# A nanobody against a P27 family phage terminase small subunit

The target is the P27 family phage terminase small subunit from Ruthenibacterium lactatiformans.

Target sequence: MASVREIKADLETQLKAKGADTPTFKAMLDDYMFFYQQMKKAQADVRKNGLMVDAVSAAGKKYKKQNDCAKLAVLYNQRMLDILKQMGLTTERVQTPDDDGNL

Starting nanobody, numbered sequentially along the chain: EVQLQESGGGLVQAGGSLRLSCAASGRTSSIFIMGWFRQAPGKEREFVAEIMRSGVTTYYADSVKGRFTISRDNAKNTVYLQMNSLKPEDTAVYYCAAIEEGGLRYGYWGQGTQVTVSS

Predicted complex (target, then binder):
């Protein structure tokens, strides 16, 4: 199981190896780590509250809708991948959020 | 605690350009993401663009890629949306929004500014 620190260290090592350990790429890495933590929070919300949650329409009627955290988790994963591409890094050595480790 | 105020909306001809500004005030040091959304009459509010606190990482809706540019001046606590090659379908109320550090969702919203693109 990889910690936040281990994931960040792996990505920093990749940046150094390609000679891109610059302030701009370090800022991108910080942005990546933000989305990683947000993705974990969204996934934890789905585990706790489920895929369907209660909502209230504009007319005040109760109904069930998809937990938006499911969509947020997908979005944040896409943001992470986009940042890796901008940095020229690979996801093969970066552990994804631990879906089977239970947050 | 965080207040957002949009400006720069107006009427513009198709193919024209417009620049929106959003000034943040209050506890602005906690803001991590700033973004723009828009809502046309009878439609759901939709994402337009967002920018991270660093100013380096940005994201755009497919419908605006290549035409709109988001930028950020942290010294002024202001985010900008440069809108080029405007089309009538860009007509909407544009909202500035922010996510705090630690937040999952956009939790702060401006009042909106009207953009109208005439043919």
């Amino acid at each position: 199981m990889a910690s936040v620190r281990e994931i960040k260290a792996d990505l920093e090592t990749q940046l150094k190896a390609k000679g891109a350990d610059t302030p701009t790429f370090k800022a991108m890495l910080d942005d990546y780590m933000f989305f990683y933590q947000q993705m974990k929070k969204a996934q934890a919300d789905v585990r706790k509250n489920g895929l369907m949650v209660d909502a209230v329409s504009a007319a005040g009627k109760k109904y069930k809708k998809q937990n938006d955290c499911a969509k947020l988790a997908v979005l944040y994963n896409q943001r992470m991948l986009d940042i890796l591409k901008q940095m020229g890094l690979t996801t093969e050595r970066v552990q994804t959020p631990d879906d089977d480790g239970n947050l | 605690e965080v207040q957002l105020q949009e400006s720069g909306g107006g009427l513009v001809q198709a193919g024209g350009s417009l620049r929106l500004s959003c000034a943040a005030s209050g506890r602005t040091s906690s803001i991590f993401i700033m973004g723009w959304f828009r809502q046309a009459p009878g439609k759901e509010r939709e994402f337009v663009a967002e920018i991270m606190r660093s100013g380096v990482t940005t994201y755009y809706a497919d419908s605006v890629k290549g035409r709109f540019t988001i930028s950020r001046d942290n010294a002024k606590n202001t985010v900008y949306l440069q809108m080029n090659s405007l089309k009538p379908e860009d007509t909407a109320v544009y909202y500035c929004a922010a996510i705090e550090e630690g937040g999952l969702r956009y939790g702060y919203w401006g009042q909106g500014t009207q953009v109208t693109v005439s043919s």

Every structure and binding outcome here is computed, and nothing has been measured.

## Around target D31 and K41

In the binder, F32 in CDR1 rests against target F34, and M52 in CDR2 against target D31, F34 and F35. Would F32R with M52L make the complex more or less stable? More stable, the prediction says, and both swaps carry forward. L52 retains target D31 and F35, while R32 keeps F34 and adds salt bridges to D30 and D31. Positive charge plausibly suits this acidic patch, though neither swap is tested alone.

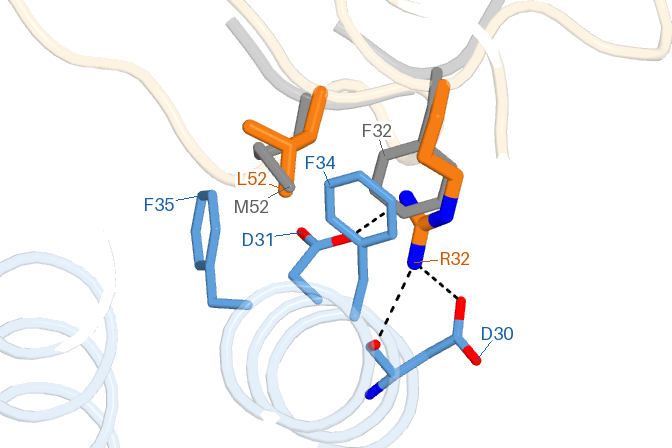
F32R and M52L beside target D30, D31, F34 and F35, with old side chains gray, new ones orange and target residues blue. Only one of the repeated predictions is pictured each time, with dashes for its possible hydrogen bonds; the text follows the consensus of the predictions, so the two can differ.

In CDR3, binder G102's backbone hydrogen-bonds to target K41, and binder R105 pairs with target D68 and touches L72. Is the G102I, R105Q mutant a worse binder than the best design so far? No, it is predicted to be equivalent, and is set aside. The hydrogen bond and salt bridge disappear, so neither seems indispensable.

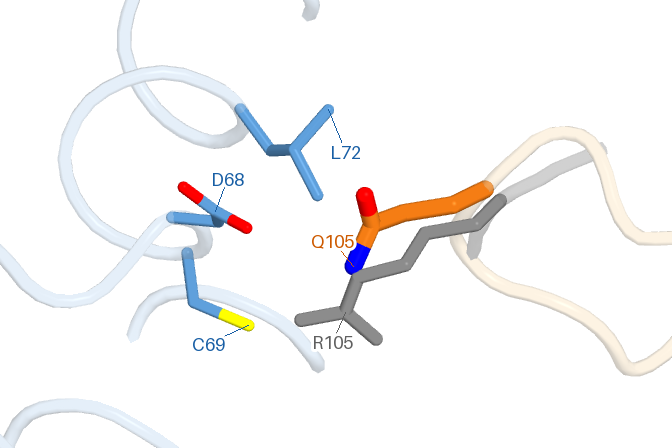
R105Q beside target D68, C69 and L72.

Binder T57 hydrogen-bonds to target D31 and touches I83. Does T57S tighten binding when joined by R32G and L52M at the same patch and G102D beside target K41? No, predicted binding is far weaker. S57 keeps the hydrogen bond but loses target I83, and G32 makes no lasting contact. Shortening these side chains probably strips away useful surface.

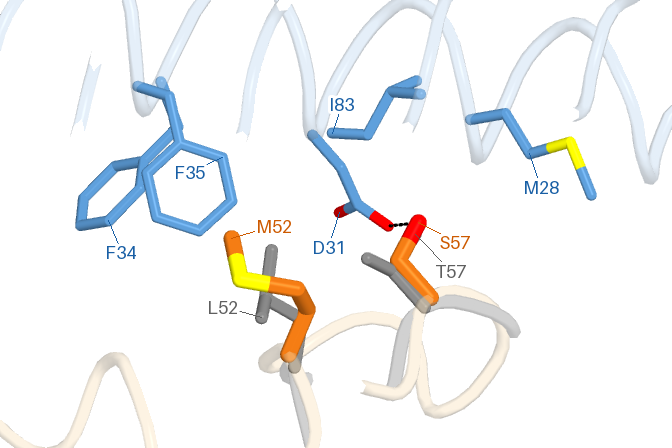
T57S and L52M near target D31, F34, F35 and I83.

Binder E50 forms a salt bridge with target R79, and binder V56 grazes target T24, A27 and M28. Would E50D and V56L, plus R32W and T57R around target D31, raise or lower stability? Predicted stability falls sharply. No reliable docking emerges, so contacts cannot tell us why.

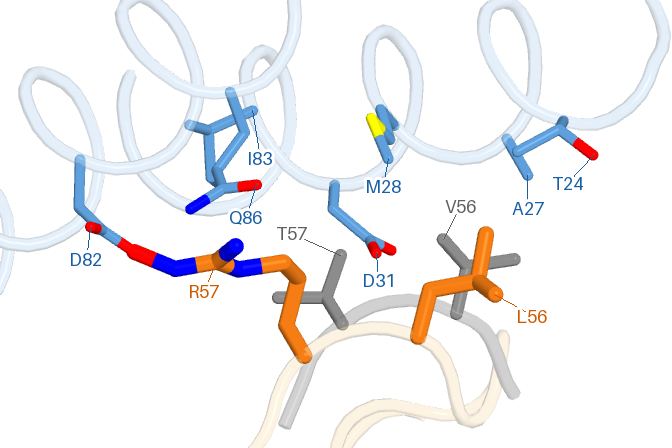
V56L and T57R near target T24, A27, M28, D31 and I83.

## Target R79 and the CDR3 loop

Binder Y59 lies against target F35, R79 and D82, and binder G103's backbone bonds to target Q38. Is a mutant with Y59S and G103A, plus L52V by target F35 and V56L by target A27, worse? Yes, it is predicted to be much worse. V52 and A103 keep their predecessors' contacts, L56 only skims the target, and S59 holds just target R79. Position 59 looks suspect, but the blame cannot be separated.

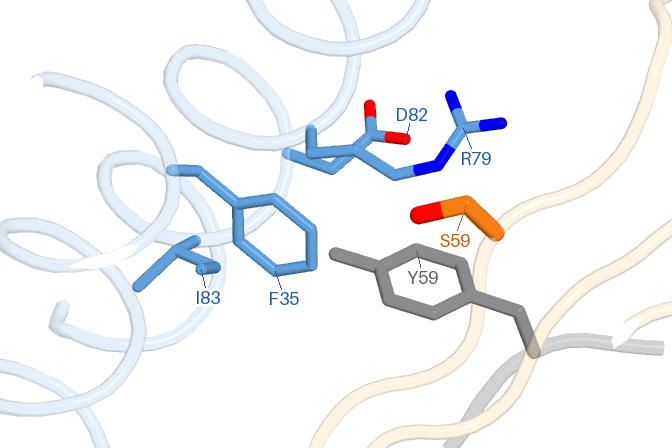
Y59S beside target F35, R79, D82 and I83.

Does R32V, at the arginine bridging target D30 and D31, tighten binding together with G103D beside target Q38? No, predicted binding is essentially unchanged, and neither swap is kept. V32 touches only target F34, while D103 preserves the backbone bond. The arginine's salt bridges appear dispensable in this combination.

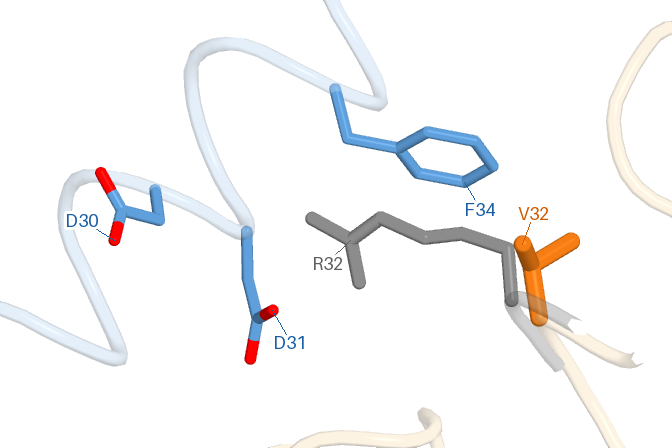
R32V beside target D30, D31 and F34.

Binder R53 has no lasting target contact, and binder G103 meets target Q38 through its backbone. Would R53K with G103F make the complex more or less stable? More stable in the model, so this becomes the best design so far. The contacts do not explain it: K53 stays free, F103 makes the same backbone bond, and binder G102 loses its bond to target K41.

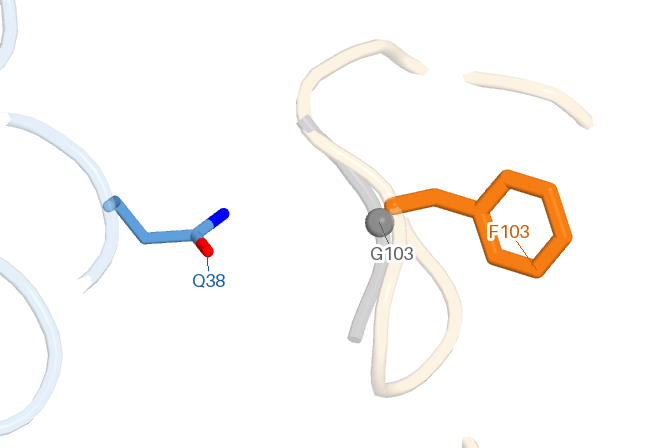
G103F beside target Q38.

Binder L104 nestles against target Q38, K41 and A42, its backbone bonded to Y76. Is L104E, paired with T57L at the contact with target D31 and I83, worse? Yes, far worse by prediction, with no dependable binding arrangement. Burying a charge in leucine's place could be costly, although T57L may contribute.

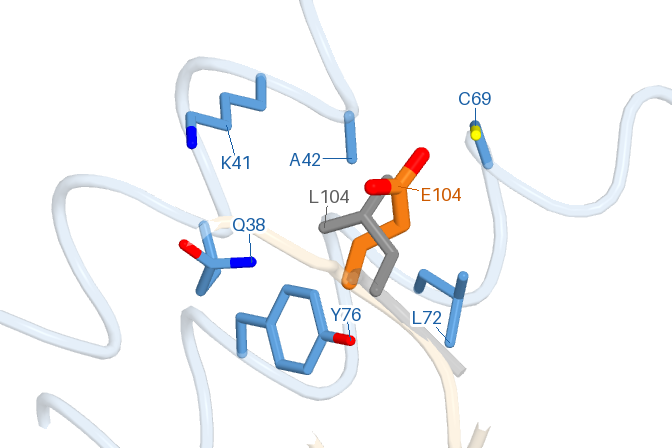
L104E among target Q38, K41, A42, L72 and Y76.

Binder E50 and R105 pair with target R79 and D68; binder R32 now touches only target F34, and G102 brushes target K41. Does combining R32K, E50L, G102N and R105Y tighten binding? No, predicted binding is weaker. K32 and N102 change little, but L50 and Y105 cannot form salt bridges, the likeliest cause.

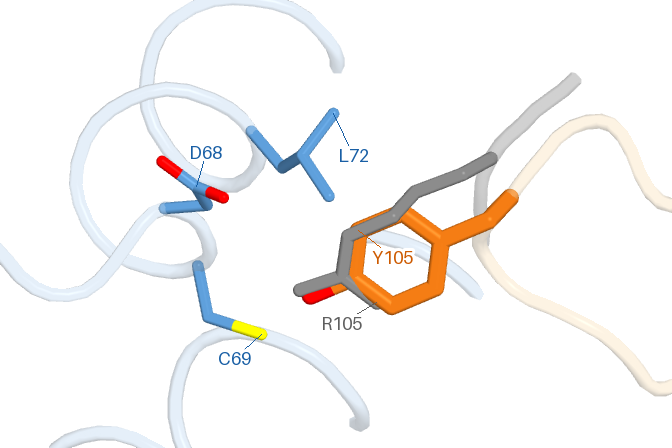
R105Y beside target D68, C69 and L72.

## The binder's grip near target F34, M28 and I83

Binder I33 leans on target F34. Would I33L, with R105Q at the bridge to target D68, leave the complex more or less stable? Less stable, as modelled. Q105 retains only target L72, and L33 loses steady contact. Since R105Q was tolerated in an earlier mutant, the changed branching at 33 may matter more.

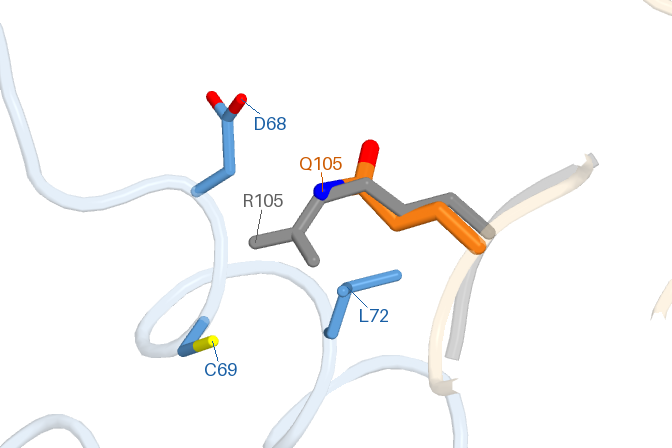
R105Q near target D68, C69 and L72.

Is I33V, at that same contact with target F34, worse when paired with E50N opposite target R79? Yes, the prediction is worse. V33 still reaches target F34, but neutral N50 scarcely meets R79, and binder T57 and Y59 shed contacts too. The salt bridge may help seat CDR2.

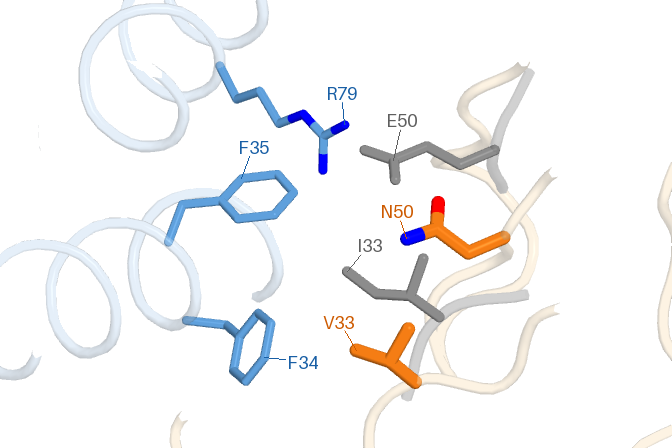
I33V and E50N near target F34, F35 and R79.

Binder R32 touches target F34, and binder V56 now rests on target A27. Does R32F with V56A bind more tightly? No, computed binding is much weaker. F32 keeps target F34, whereas A56 only skims its surroundings. Alanine may be too small, though undoing the earlier arginine swap could also cost.

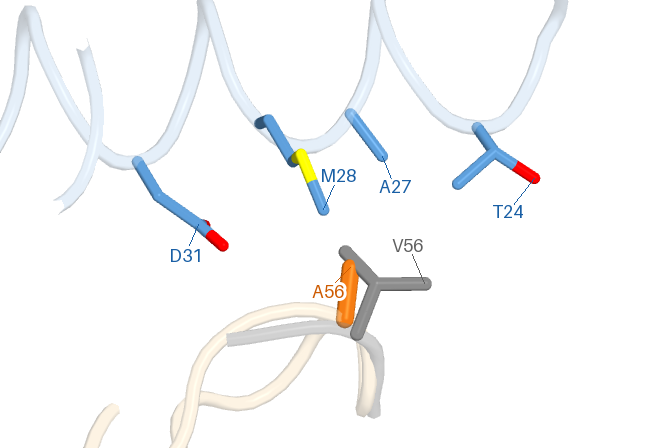
V56A near target T24, A27, M28 and D31.

Binder K53 is free of the target, while binder T57 bonds to target D31 and touches I83. Would K53R with T57I increase or reduce stability? Predicted stability drops. R53 gains a salt bridge to target D30, and I57 meets M28 and I83, but hydrogen bonds from binder positions 57 and 59 vanish. The gains apparently fail to cover the losses.

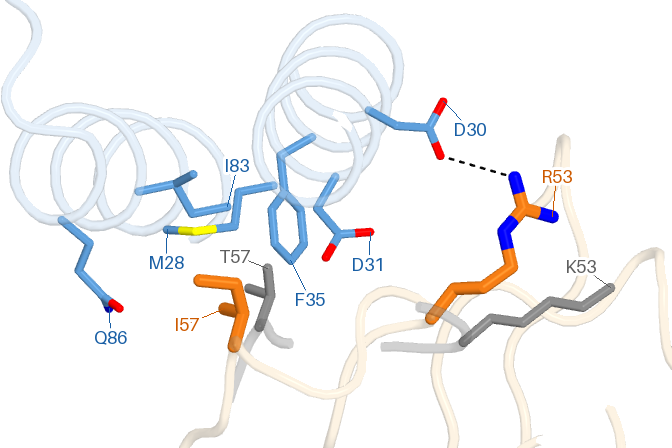
K53R and T57I near target M28, D30, D31 and I83.

## Across the CDR2 and CDR3 contacts

Binder R32 meets target F34, T57 meets target I83, Y59 meets target R79, and L104 sits by target A42. Is the R32F, T57I, Y59S, L104F mutant worse? Yes, it is predicted to be far worse, and no trustworthy complex forms in the model. A ring might crowd leucine's site, but there are no contacts to confirm this.

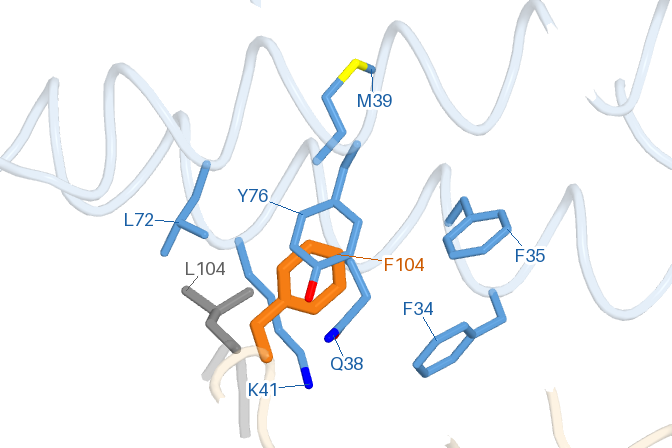
L104F near target Q38, K41, L72 and Y76, with the mutant laid onto the earlier design's pose.

Binder S54 hydrogen-bonds to target D31. Does S54M tighten binding alongside E50T, L104G and R105H, at the contacts with target R79, A42 and D68? No, expected binding is far weaker, and the placement is unreliable. Removing the leucine side chain and the bridging charges together probably leaves too little grip.

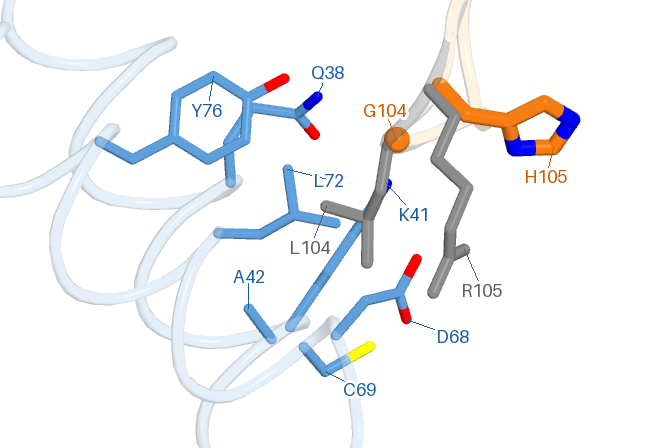
L104G and R105H near target Q38, A42, D68 and L72, with the mutant superposed on the earlier design's pose.

Binder Y59 spans target F35, R79 and D82, while binder G102 grazes target K41. Would Y59A with G102P make the complex more or less stable? About equally stable by prediction, so neither is adopted. A59 keeps only target R79, but P102's backbone bonds to K41 and binder V56 reaches target M28. These gains may compensate, or the tyrosine may matter less than its contacts suggest.

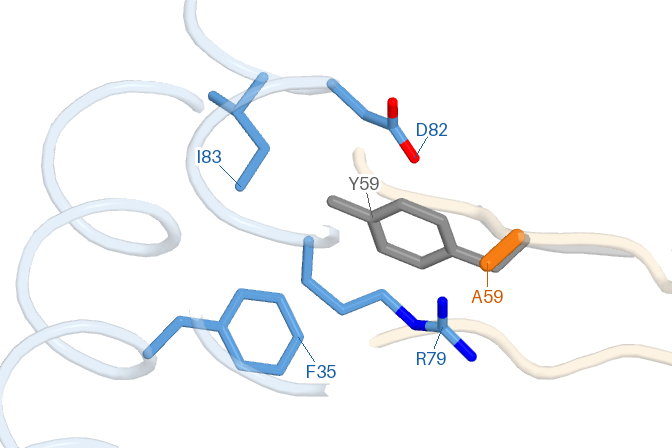
Y59A beside target F35, R79, D82 and I83.

Binder S54 and T57 bond to target D31, F103's backbone bonds to target Q38, and binder E100 has no lasting contact. Is the S54H, T57I, E100R, F103G mutant worse? No, it is predicted to be better, and all four swaps stay. H54 touches target A27 and bonds to D30, I57 covers M28, D31 and I83, and binder R32 again bridges to D30. R100 and G103 only brush the target. Broader CDR2 packing may be responsible, but T57I also appeared in weaker mutants, so context seems to matter.

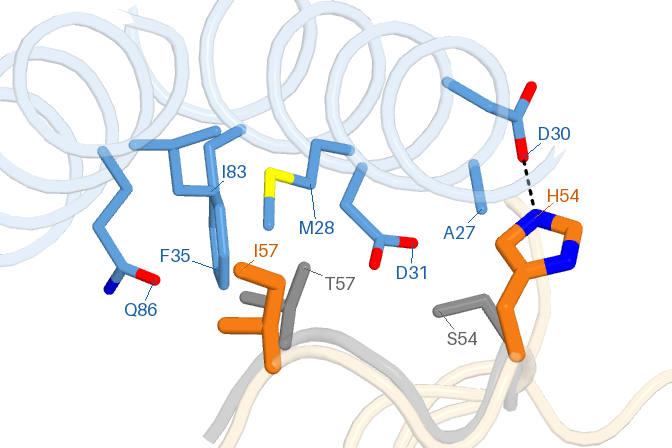
S54H and T57I near target A27, M28, D30, D31 and I83.

## What this target wants

That last mutant is the best overall. It carries F32R, M52L, R53K, S54H, T57I and E100R, and is predicted to bind far better than the start, with a confidently modelled interface.

Final sequence: EVQLQESGGGLVQAGGSLRLSCAASGRTSSIRIMGWFRQAPGKEREFVAEILKHGVITYYADSVKGRFTISRDNAKNTVYLQMNSLKPEDTAVYYCAAIREGGLRYGYWGQGTQVTVSS

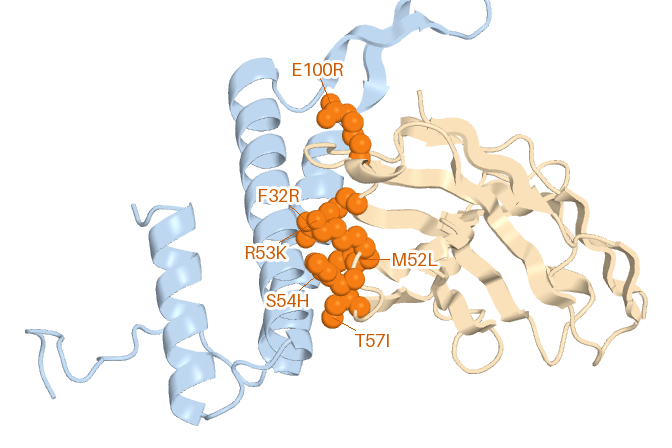
The final complex, with the target pale blue, the binder pale orange and side chains that differ from the start as orange spheres.

The predictions favor a binder that covers the target's helical face with nonpolar side chains: I33 against target F34 and F35, L52 against F35, V56 and I57 against M28, and L104 against Q38 and A42. Around these they favor complementary polar groups: binder E50 opposite target R79, and binder R32 and H54 by target D30.

Binder Y59 and R105 contact target D82 and D68 respectively, yet each could be replaced in one combination without predicted loss, as could R32. Binder positions 102 and 103, which bond through their backbone, accept varied side chains.

The predictions argue against replacing binder E50, V56, L104 or I33, since every mutant that did so fared worse. Because swaps always came in groups, these preferences remain inferences.